Student: How does a binder grip a site made mostly of loops, where acidic side chains and histidines are mixed with a few hydrophobic groups? The target is a DUF4431 domain-containing protein from Terriglobia.

Target sequence: MSLPRTGVLLLLVLSLSCPAQVELSGCRSYEPAVVALHGTLVRKTFAGPPNYRDIRKGDKAETYWLLNLDSPICLNEDKAEPDLNPAQKNVRRVQLVLDQEAYEHFKAMLGKRVVATGSLFGAHTGHHHTPVLLRVSSLEQPHWN

Starting minibinder, 68 residues: QRYSFLFLKEFLDKNADRPLTATIRAMIRLMIRVRRRHAAAGGDDDDANIEMTDEDQAELAALLAEEQ

Folding the sequences together gives this model.
């Protein structure tokens, strides 16, 4: 008659879990969040279809508006869509997306400092010439005197 | 019907300025996933050489049906 002792050898592996990721509290969020960005409104021509590489080699020219930001921003990762909307650091300019009527309405603001309000989204086609774009809901010149 | 990767890319290019519906977002995720799989397999950067699996095809076909 023998009763073996129930021995469970528990190997406690001390792992140093480093939850090192602290999201930057000052970073902006991707859509549907609404942001207001301050910068200079500019127009720039890029190489477009079919290859998006060189207008001199037959690619079509395409012209978009950009906002050159007064100060760089960062973006938090969109955890629901991290591949489309990854974390970004040091974003200095964004391509603007406006509807056709908005381009005519706001063209007098080209070259001026503006506040652009809208929502941010990540580049995902060849027509997107900056890593992050702003879908514009309004452009305003800053009020001051 | 079977759809090429280039068809998916061209579909998204034609809709680049429109607000992103949930269905369009799912197509973008599919495109990113297929591209990453091609690159991980040592594929080149020519989108014409990217192939979609039968599973990718079924997913795209369902998403296109939702867009109608």
């Amino acid at each position: 008659m023998s009763l073996p002792r129930t021995g469970v050898l528990l190997l406690l592996v001390l792992s140093l879990s480093c939850p090192a990721q602290v999201e930057l509290s000052g970073c902006r969020s991707y859509e549907p969040a609404v942001v207001a960005l301050h910068g200079t409104l500019v127009r720039k021509t890029f190489a477009g279809p079919p290859n998006y590489r060189d207008i001199r080699k037959g690619d079509k020219a395409e012209t978009y508006w950009l906002l050159n930001l007064d100060s760089p921003i960062c973006l938090n990762e969109d955890k629901a869509e991290p591949d489309l909307n990854p974390a970004q650091k040091n974003v200095r300019r964004v391509q603007l997306v406006l509807d056709q009527e908005a381009y005519e309405h706001f063209k007098a603001m080209l070259g001026k400092r503006v506040v652009a309000t809208g929502s941010l989204f990540g580049a995902h086609t060849g027509h997107h010439h900056t890593p992050v774009l702003l879908r514009v809901s309004s452009l305003e010149q800053p009020h001051w005197n | 019907q079977r759809y090429s990767f280039l068809f998916l890319k061209e579909f998204l290019d034609k809709n680049a300025d429109r607000p992103l519906t949930a269905t369009i977002r799912a197509m973008i995720r599919l495109m990113i996933r297929v591209r990453r799989r091609h690159a991980a397999a040592g594929g080149d950067d020519d989108d014409a050489n990217i192939e979609m699996t039968d599973e990718d095809q079924a997913e795209l076909a369902a998403l296109l049906a939702e867009e109608q």

Tutor: Polar groups give up water on binding, so they need suitable partners in return. At the start, the binder's helix 2 offers Arg25, Arg29 and Arg36 to target carboxylates, while helix 1 and the following loop lie against target histidines. All structures and binding effects here are computed predictions, with no experimental measurement behind them. Residues belong to the binder unless I assign them to the target.

Student: What comes of Thr23 to Ala, Ile24 to Ser and Asn49 to Gly together?

Tutor: A predicted loss, so the starting design remains the parent, the best so far and the basis for new replacements. Positions 23 and 24 in helix 2 and loop position 49 have no steady target contact, yet the design cannot be placed reliably. Contacts don't explain this; the binder's own fold may suffer.

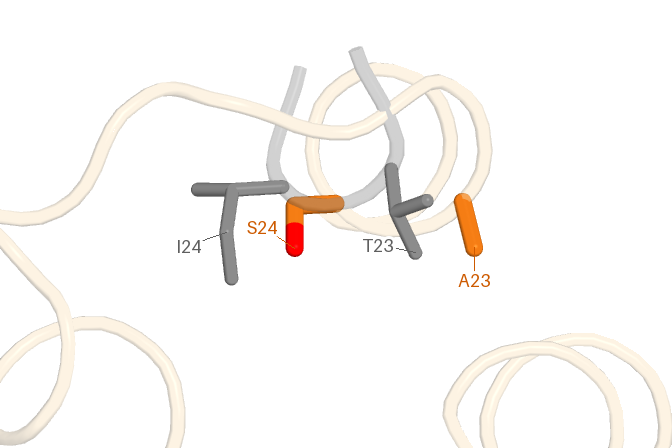
Thr23 to Ala and Ile24 to Ser, with old side chains gray and new ones orange; target residues, blue in close-ups, are too distant to appear. These views use one predicted model apiece and draw its polar contacts as dashes; the discussion ignores those that don't recur across predictions.

Student: And Asp13 to Ser, Asp17 to Glu and Arg25 to Gln?

Tutor: Computed binding goes down, and the bound arrangement is uncertain. In the parent, Asp13 rests against target His127, Asp17 meets target Val97, and Arg25 forms salt bridges with target Glu31 and Glu81. Neutral glutamine cannot pair charges that way, though any of the replacements could be responsible.

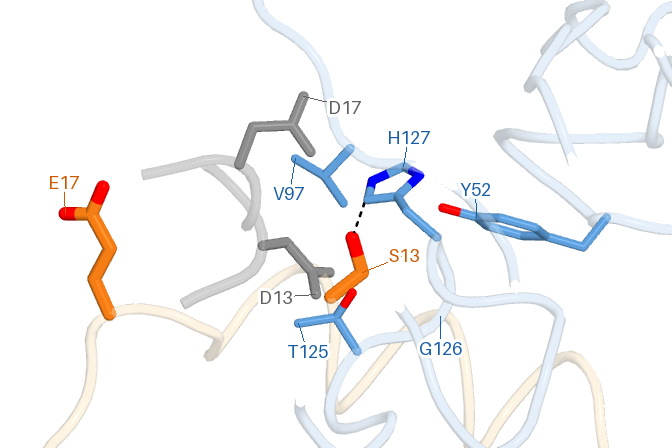
Asp13 to Ser and Asp17 to Glu, near target Tyr52, Val97 and His127.

Student: How about Ala16 to Lys, Arg18 to Val and Arg36 to Tyr?

Tutor: The combination is predicted to be damaging, with no dependable placement. The parent's loop touches target His128 through Ala16 and makes a backbone hydrogen bond to target Arg135 through Arg18. Tyrosine also lacks the charge with which Arg36 pairs with target Asp83, but the effects cannot be separated.

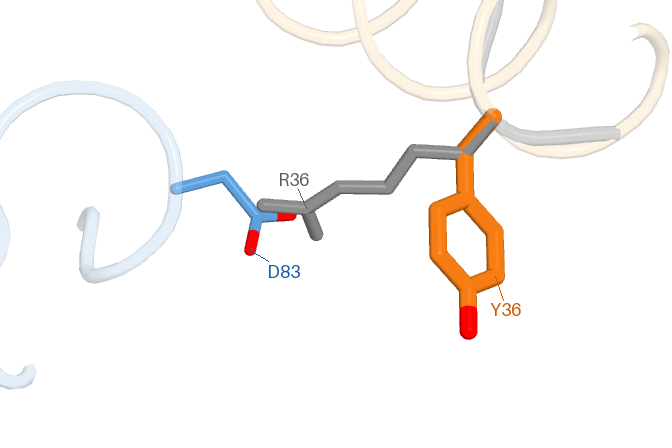
Arg36 to Tyr beside target Asp83, with the variant laid onto the parent's pose.

Student: What does Phe7 to Tyr do alone?

Tutor: It brings a predicted gain, and this design becomes the parent. The replacement adds a hydroxyl to a ring in helix 1. Neither residue contacts the target steadily, so the benefit is presumably indirect.

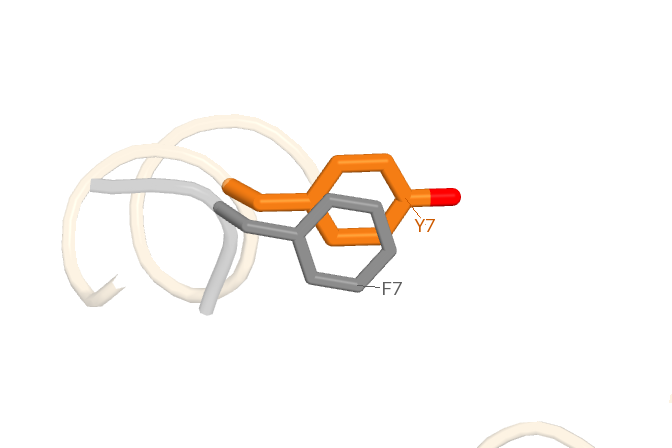
Phe7 to Tyr, with no target residue close enough to draw.

Student: With Tyr7 in place, what about Asp13 to Asn?

Tutor: It is expected to reduce affinity. In this parent, Asp13 in helix 1 only grazes target Tyr52, Thr125, Gly126 and His127; with asparagine, the binder's position is unresolved. The side chains are similar in size, which suggests that the carboxylate's charge or hydrogen bonding matters.

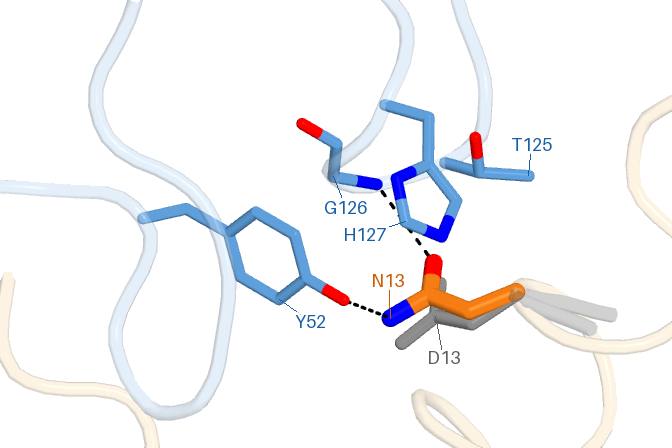
Asp13 to Asn among target Tyr52, Thr125, Gly126 and His127.

Student: And Pro19 to Met, Leu20 to Ile and Ile32 to Val?

Tutor: Computed binding goes down, without a trustworthy model of the complex. In the parent's loop, Pro19 brushes target Arg135 and Leu20 nestles against target Phe121 and His124, while Ile32 in helix 2 meets target Asp83. Altered branching could spoil the fit, or losing proline could loosen the loop.

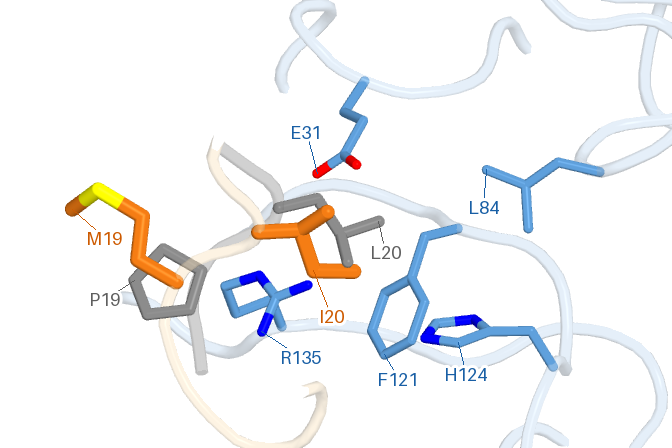
Leu20 to Ile and Pro19 to Met, laid onto the parent's pose near target Phe121, His124 and Arg135.

Student: How does Met31 to Ser fare?

Tutor: It gives a predicted loss. Met31 in helix 2 lightly touches target His124, and the serine design has no clear docking position. Methionine's long nonpolar chain may support packing that a small polar group cannot.

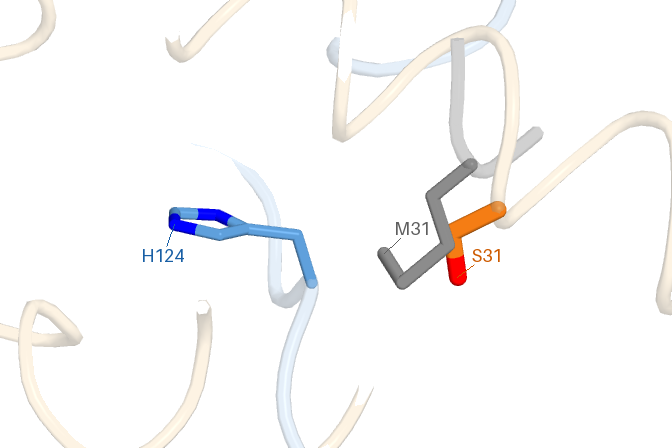
Met31 to Ser near target His124.

Student: What about Ala16 to Pro?

Tutor: Computed binding goes up sharply, and Pro16 joins Tyr7 in the parent. Alanine lies against target Thr125 and His127, and proline against target His127 and His128. The backbone hydrogen bond to target His128 survives, although Arg25 loses its salt bridge to target Glu31. Proline restricts the backbone, so it plausibly holds this loop in a shape that suits the histidines.

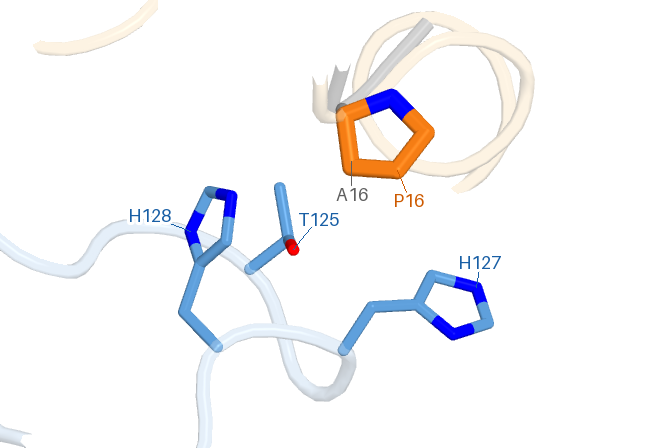
Ala16 to Pro beside target Thr125, His127 and His128.

Student: And Met31 to Lys?

Tutor: That is predicted to be damaging. The faint contact with target His124 disappears and the binder shifts. Leu12 gains contacts with target Thr125 and His127, and Asp13 with target Pro49, but Pro16 lets go of target His128 and Asp17 of target Val97. Taken with serine, this suggests that position 31 prefers a nonpolar side chain.

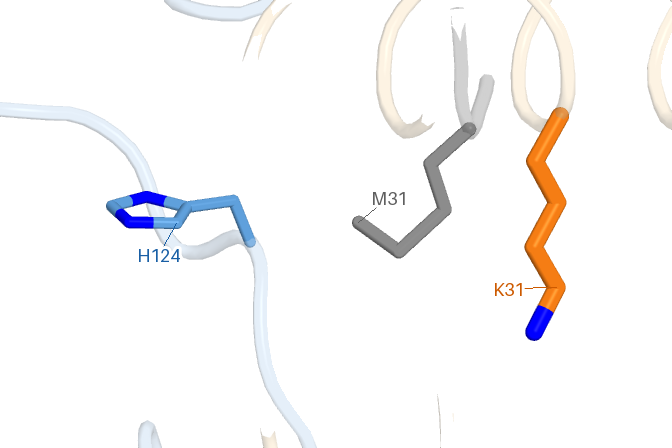
Met31 to Lys near target His124.

Student: What happens with Arg18 to Lys?

Tutor: A large predicted loss, despite the conserved charge. This loop residue's backbone hydrogen bond to target Arg135 fades to a glancing touch, and Arg25 loses its salt bridge with target Glu81. Arginine's broad guanidinium group may help organize the loop in a way lysine cannot.

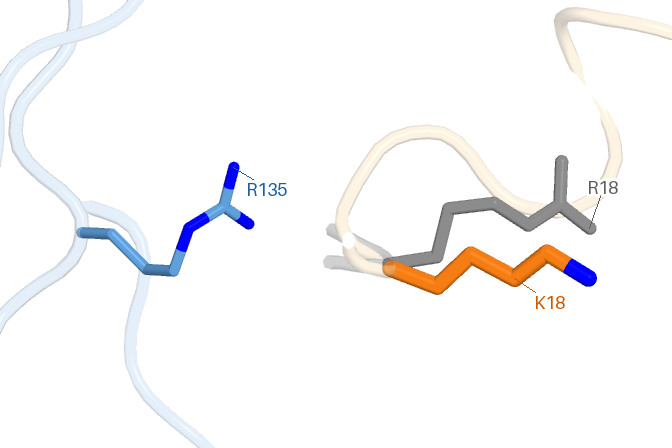
Arg18 to Lys beside target Arg135.

Student: How about Lys9 to Arg, Ile28 to Val and Glu66 to Ala?

Tutor: Together they are expected to enhance affinity, and all three pass into the parent. In helix 1, Lys9 only skims target Tyr52, whereas Arg9 donates a hydrogen bond to the backbone of target Pro50. Val28 keeps isoleucine's contact with target His124, and position 66 in helix 3 has no steady contact either way. The new bond is a plausible contributor, but no design isolates it.

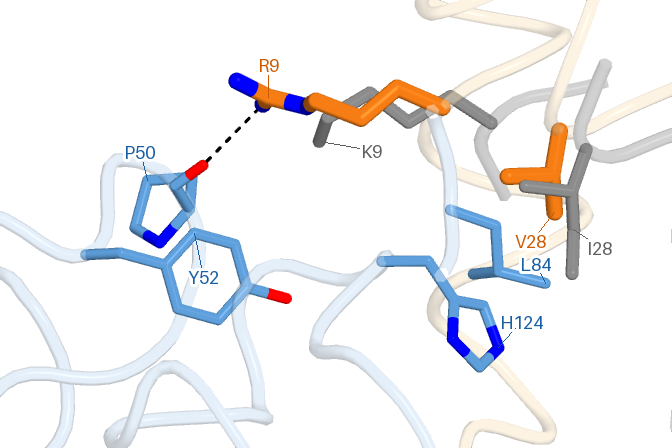
Ile28 to Val and Lys9 to Arg, with target Pro50, Tyr52, Leu84 and His124.

Student: What does Pro16 to Asp do?

Tutor: Computed binding goes down steeply. In this parent, proline contacts target Thr125, His127 and His128. Aspartate keeps the first two but loses both the packing and the backbone hydrogen bond at target His128, while Asp17 leaves target Val97. That fits the idea that proline sets the loop's shape.

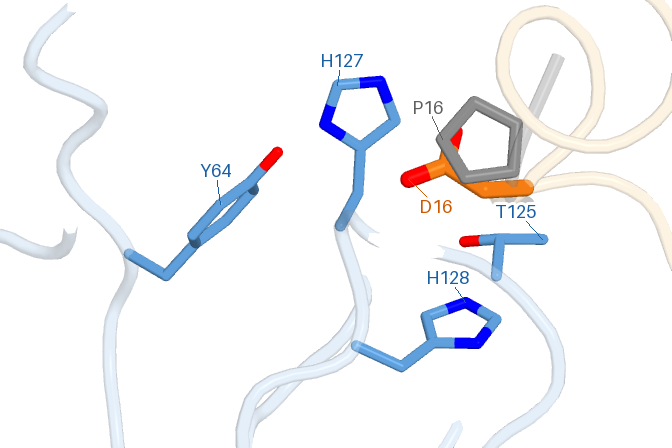
Pro16 to Asp among target Tyr64, Thr125, His127 and His128.

Student: And Pro16 to Thr?

Tutor: A predicted loss, though smaller than with aspartate. Threonine hydrogen bonds to target Thr125 and His128, but no longer packs against the latter. Asp17 loses its contacts with target Val97 and Arg135, and Arg25 its packing against target Glu81. Local hydrogen bonds apparently do not repay the disturbance elsewhere.

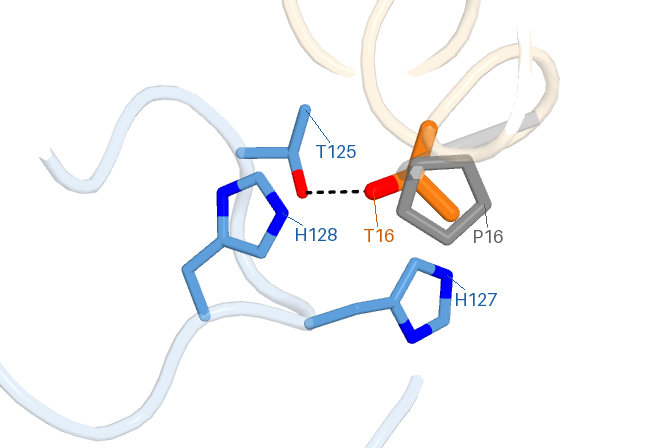
Pro16 to Thr beside target Thr125, His127 and His128.

Student: How does Arg18 to Lys behave in the present parent?

Tutor: Again it is expected to reduce affinity greatly. This time both residues merely brush target Arg135, so the contacts leave the result unexplained, and the hydrogen bond lost earlier cannot be the whole story.

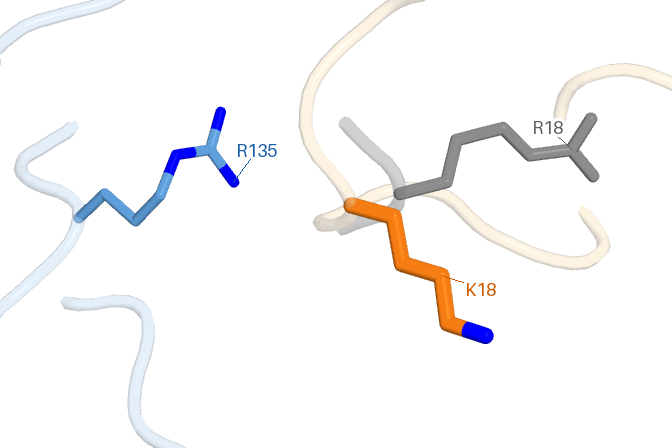
Arg18 to Lys, shown with target Arg135.

Student: What about Asp17 to Asn, Arg18 to Leu and Leu20 to Ala?

Tutor: This design is predicted to be very damaging. Asn17 preserves the contacts with target Val97 and Arg135, and Leu18 grazes the latter as arginine does. Ala20, however, no longer reaches target Phe121 and His124. Lost hydrophobic packing is a likely cost, but removing Arg18 or the charge of Asp17 could also contribute.

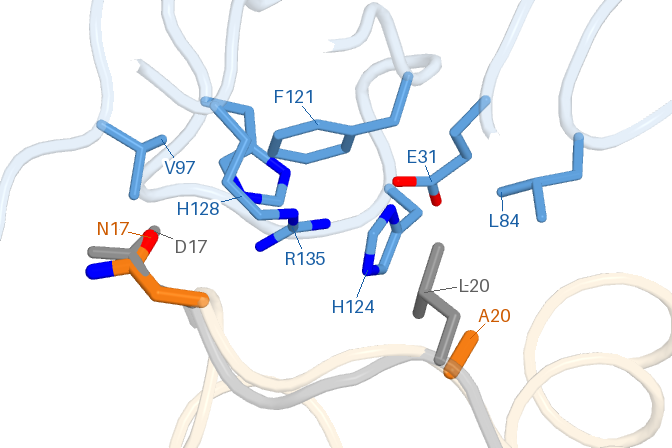
Asp17 to Asn and Leu20 to Ala, near target Val97, Phe121, His124 and Arg135.

Student: And Leu20 to Ala with Ile32 to Ala and Arg36 to Glu?

Tutor: The predicted loss is large, and no reliable complex emerges. The alanines shorten side chains that meet target Phe121, His124 and Asp83. Glutamate puts a negative charge where Arg36 pairs with that aspartate, so repulsion may add to poorer packing.

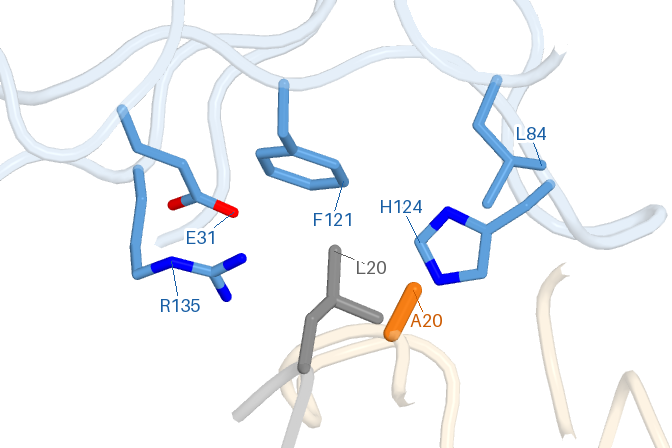
Leu20 to Ala near target Leu84, Phe121 and His124.

Student: What comes of Asp17 to Ala, Val28 to Phe and Arg36 to Asp?

Tutor: Computed binding goes far down, with the placement in doubt. Alanine offers target Val97 less surface, phenylalanine may crowd target His124, and aspartate could repel target Asp83. Their separate shares are unknown.

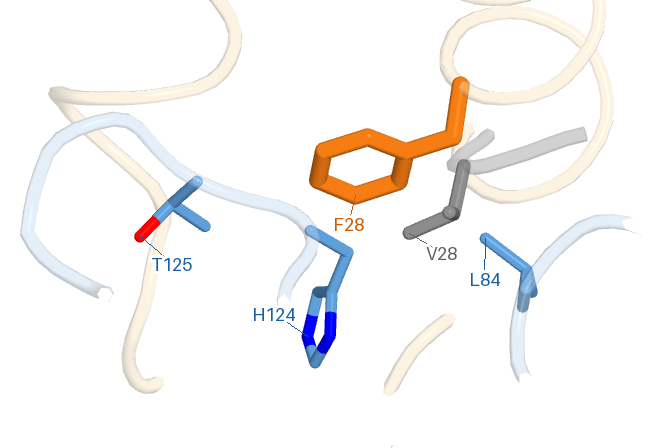
Val28 to Phe near target Leu84, His124 and Thr125.

Student: Which design is best overall?

Tutor: The parent carrying Phe7 to Tyr, Lys9 to Arg, Ala16 to Pro, Ile28 to Val and Glu66 to Ala. It shows a large predicted gain over the start, and its interface is modelled with confidence.

Final sequence: QRYSFLYLREFLDKNPDRPLTATIRAMVRLMIRVRRRHAAAGGDDDDANIEMTDEDQAELAALLAAEQ

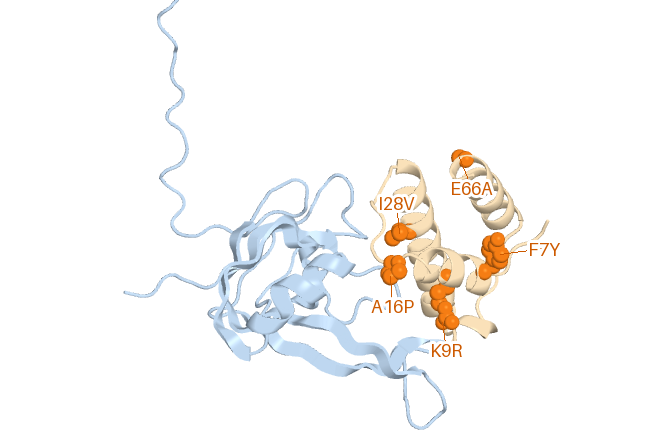
The whole final complex, with the target pale blue, the binder pale orange and side chains that differ from the start as orange spheres.

Student: So what does this target want from a binder?

Tutor: The predictions favor proline at loop position 16, against target Thr125, His127 and His128. Beside it, Asp17 meets target Val97 and bonds through its backbone to target Arg135, while hydrophobic Leu20 covers target Phe121 and His124. Helix 1 supplies hydrogen bonds, from Arg9 to target Pro50 and between Asp13 and target Tyr52, Gly126 and His127.

On helix 2, they favor positive charge alongside aliphatic packing: Arg25 and Arg29 pair with target Glu81, Arg36 and Ile32 meet target Asp83, and Val28 rests on target His124. In a later loop, Asp45 pairs with target Arg53.

They also favor keeping Tyr7, Arg18 and Met31, despite little or no direct contact. They argue against replacing Pro16, against asparagine at 13 or lysine at 18, and against polar residues at 31. Shrinking Leu20, adding a bulky ring at 28 or making position 36 acidic also looks unfavorable, though that evidence comes only from combined replacements.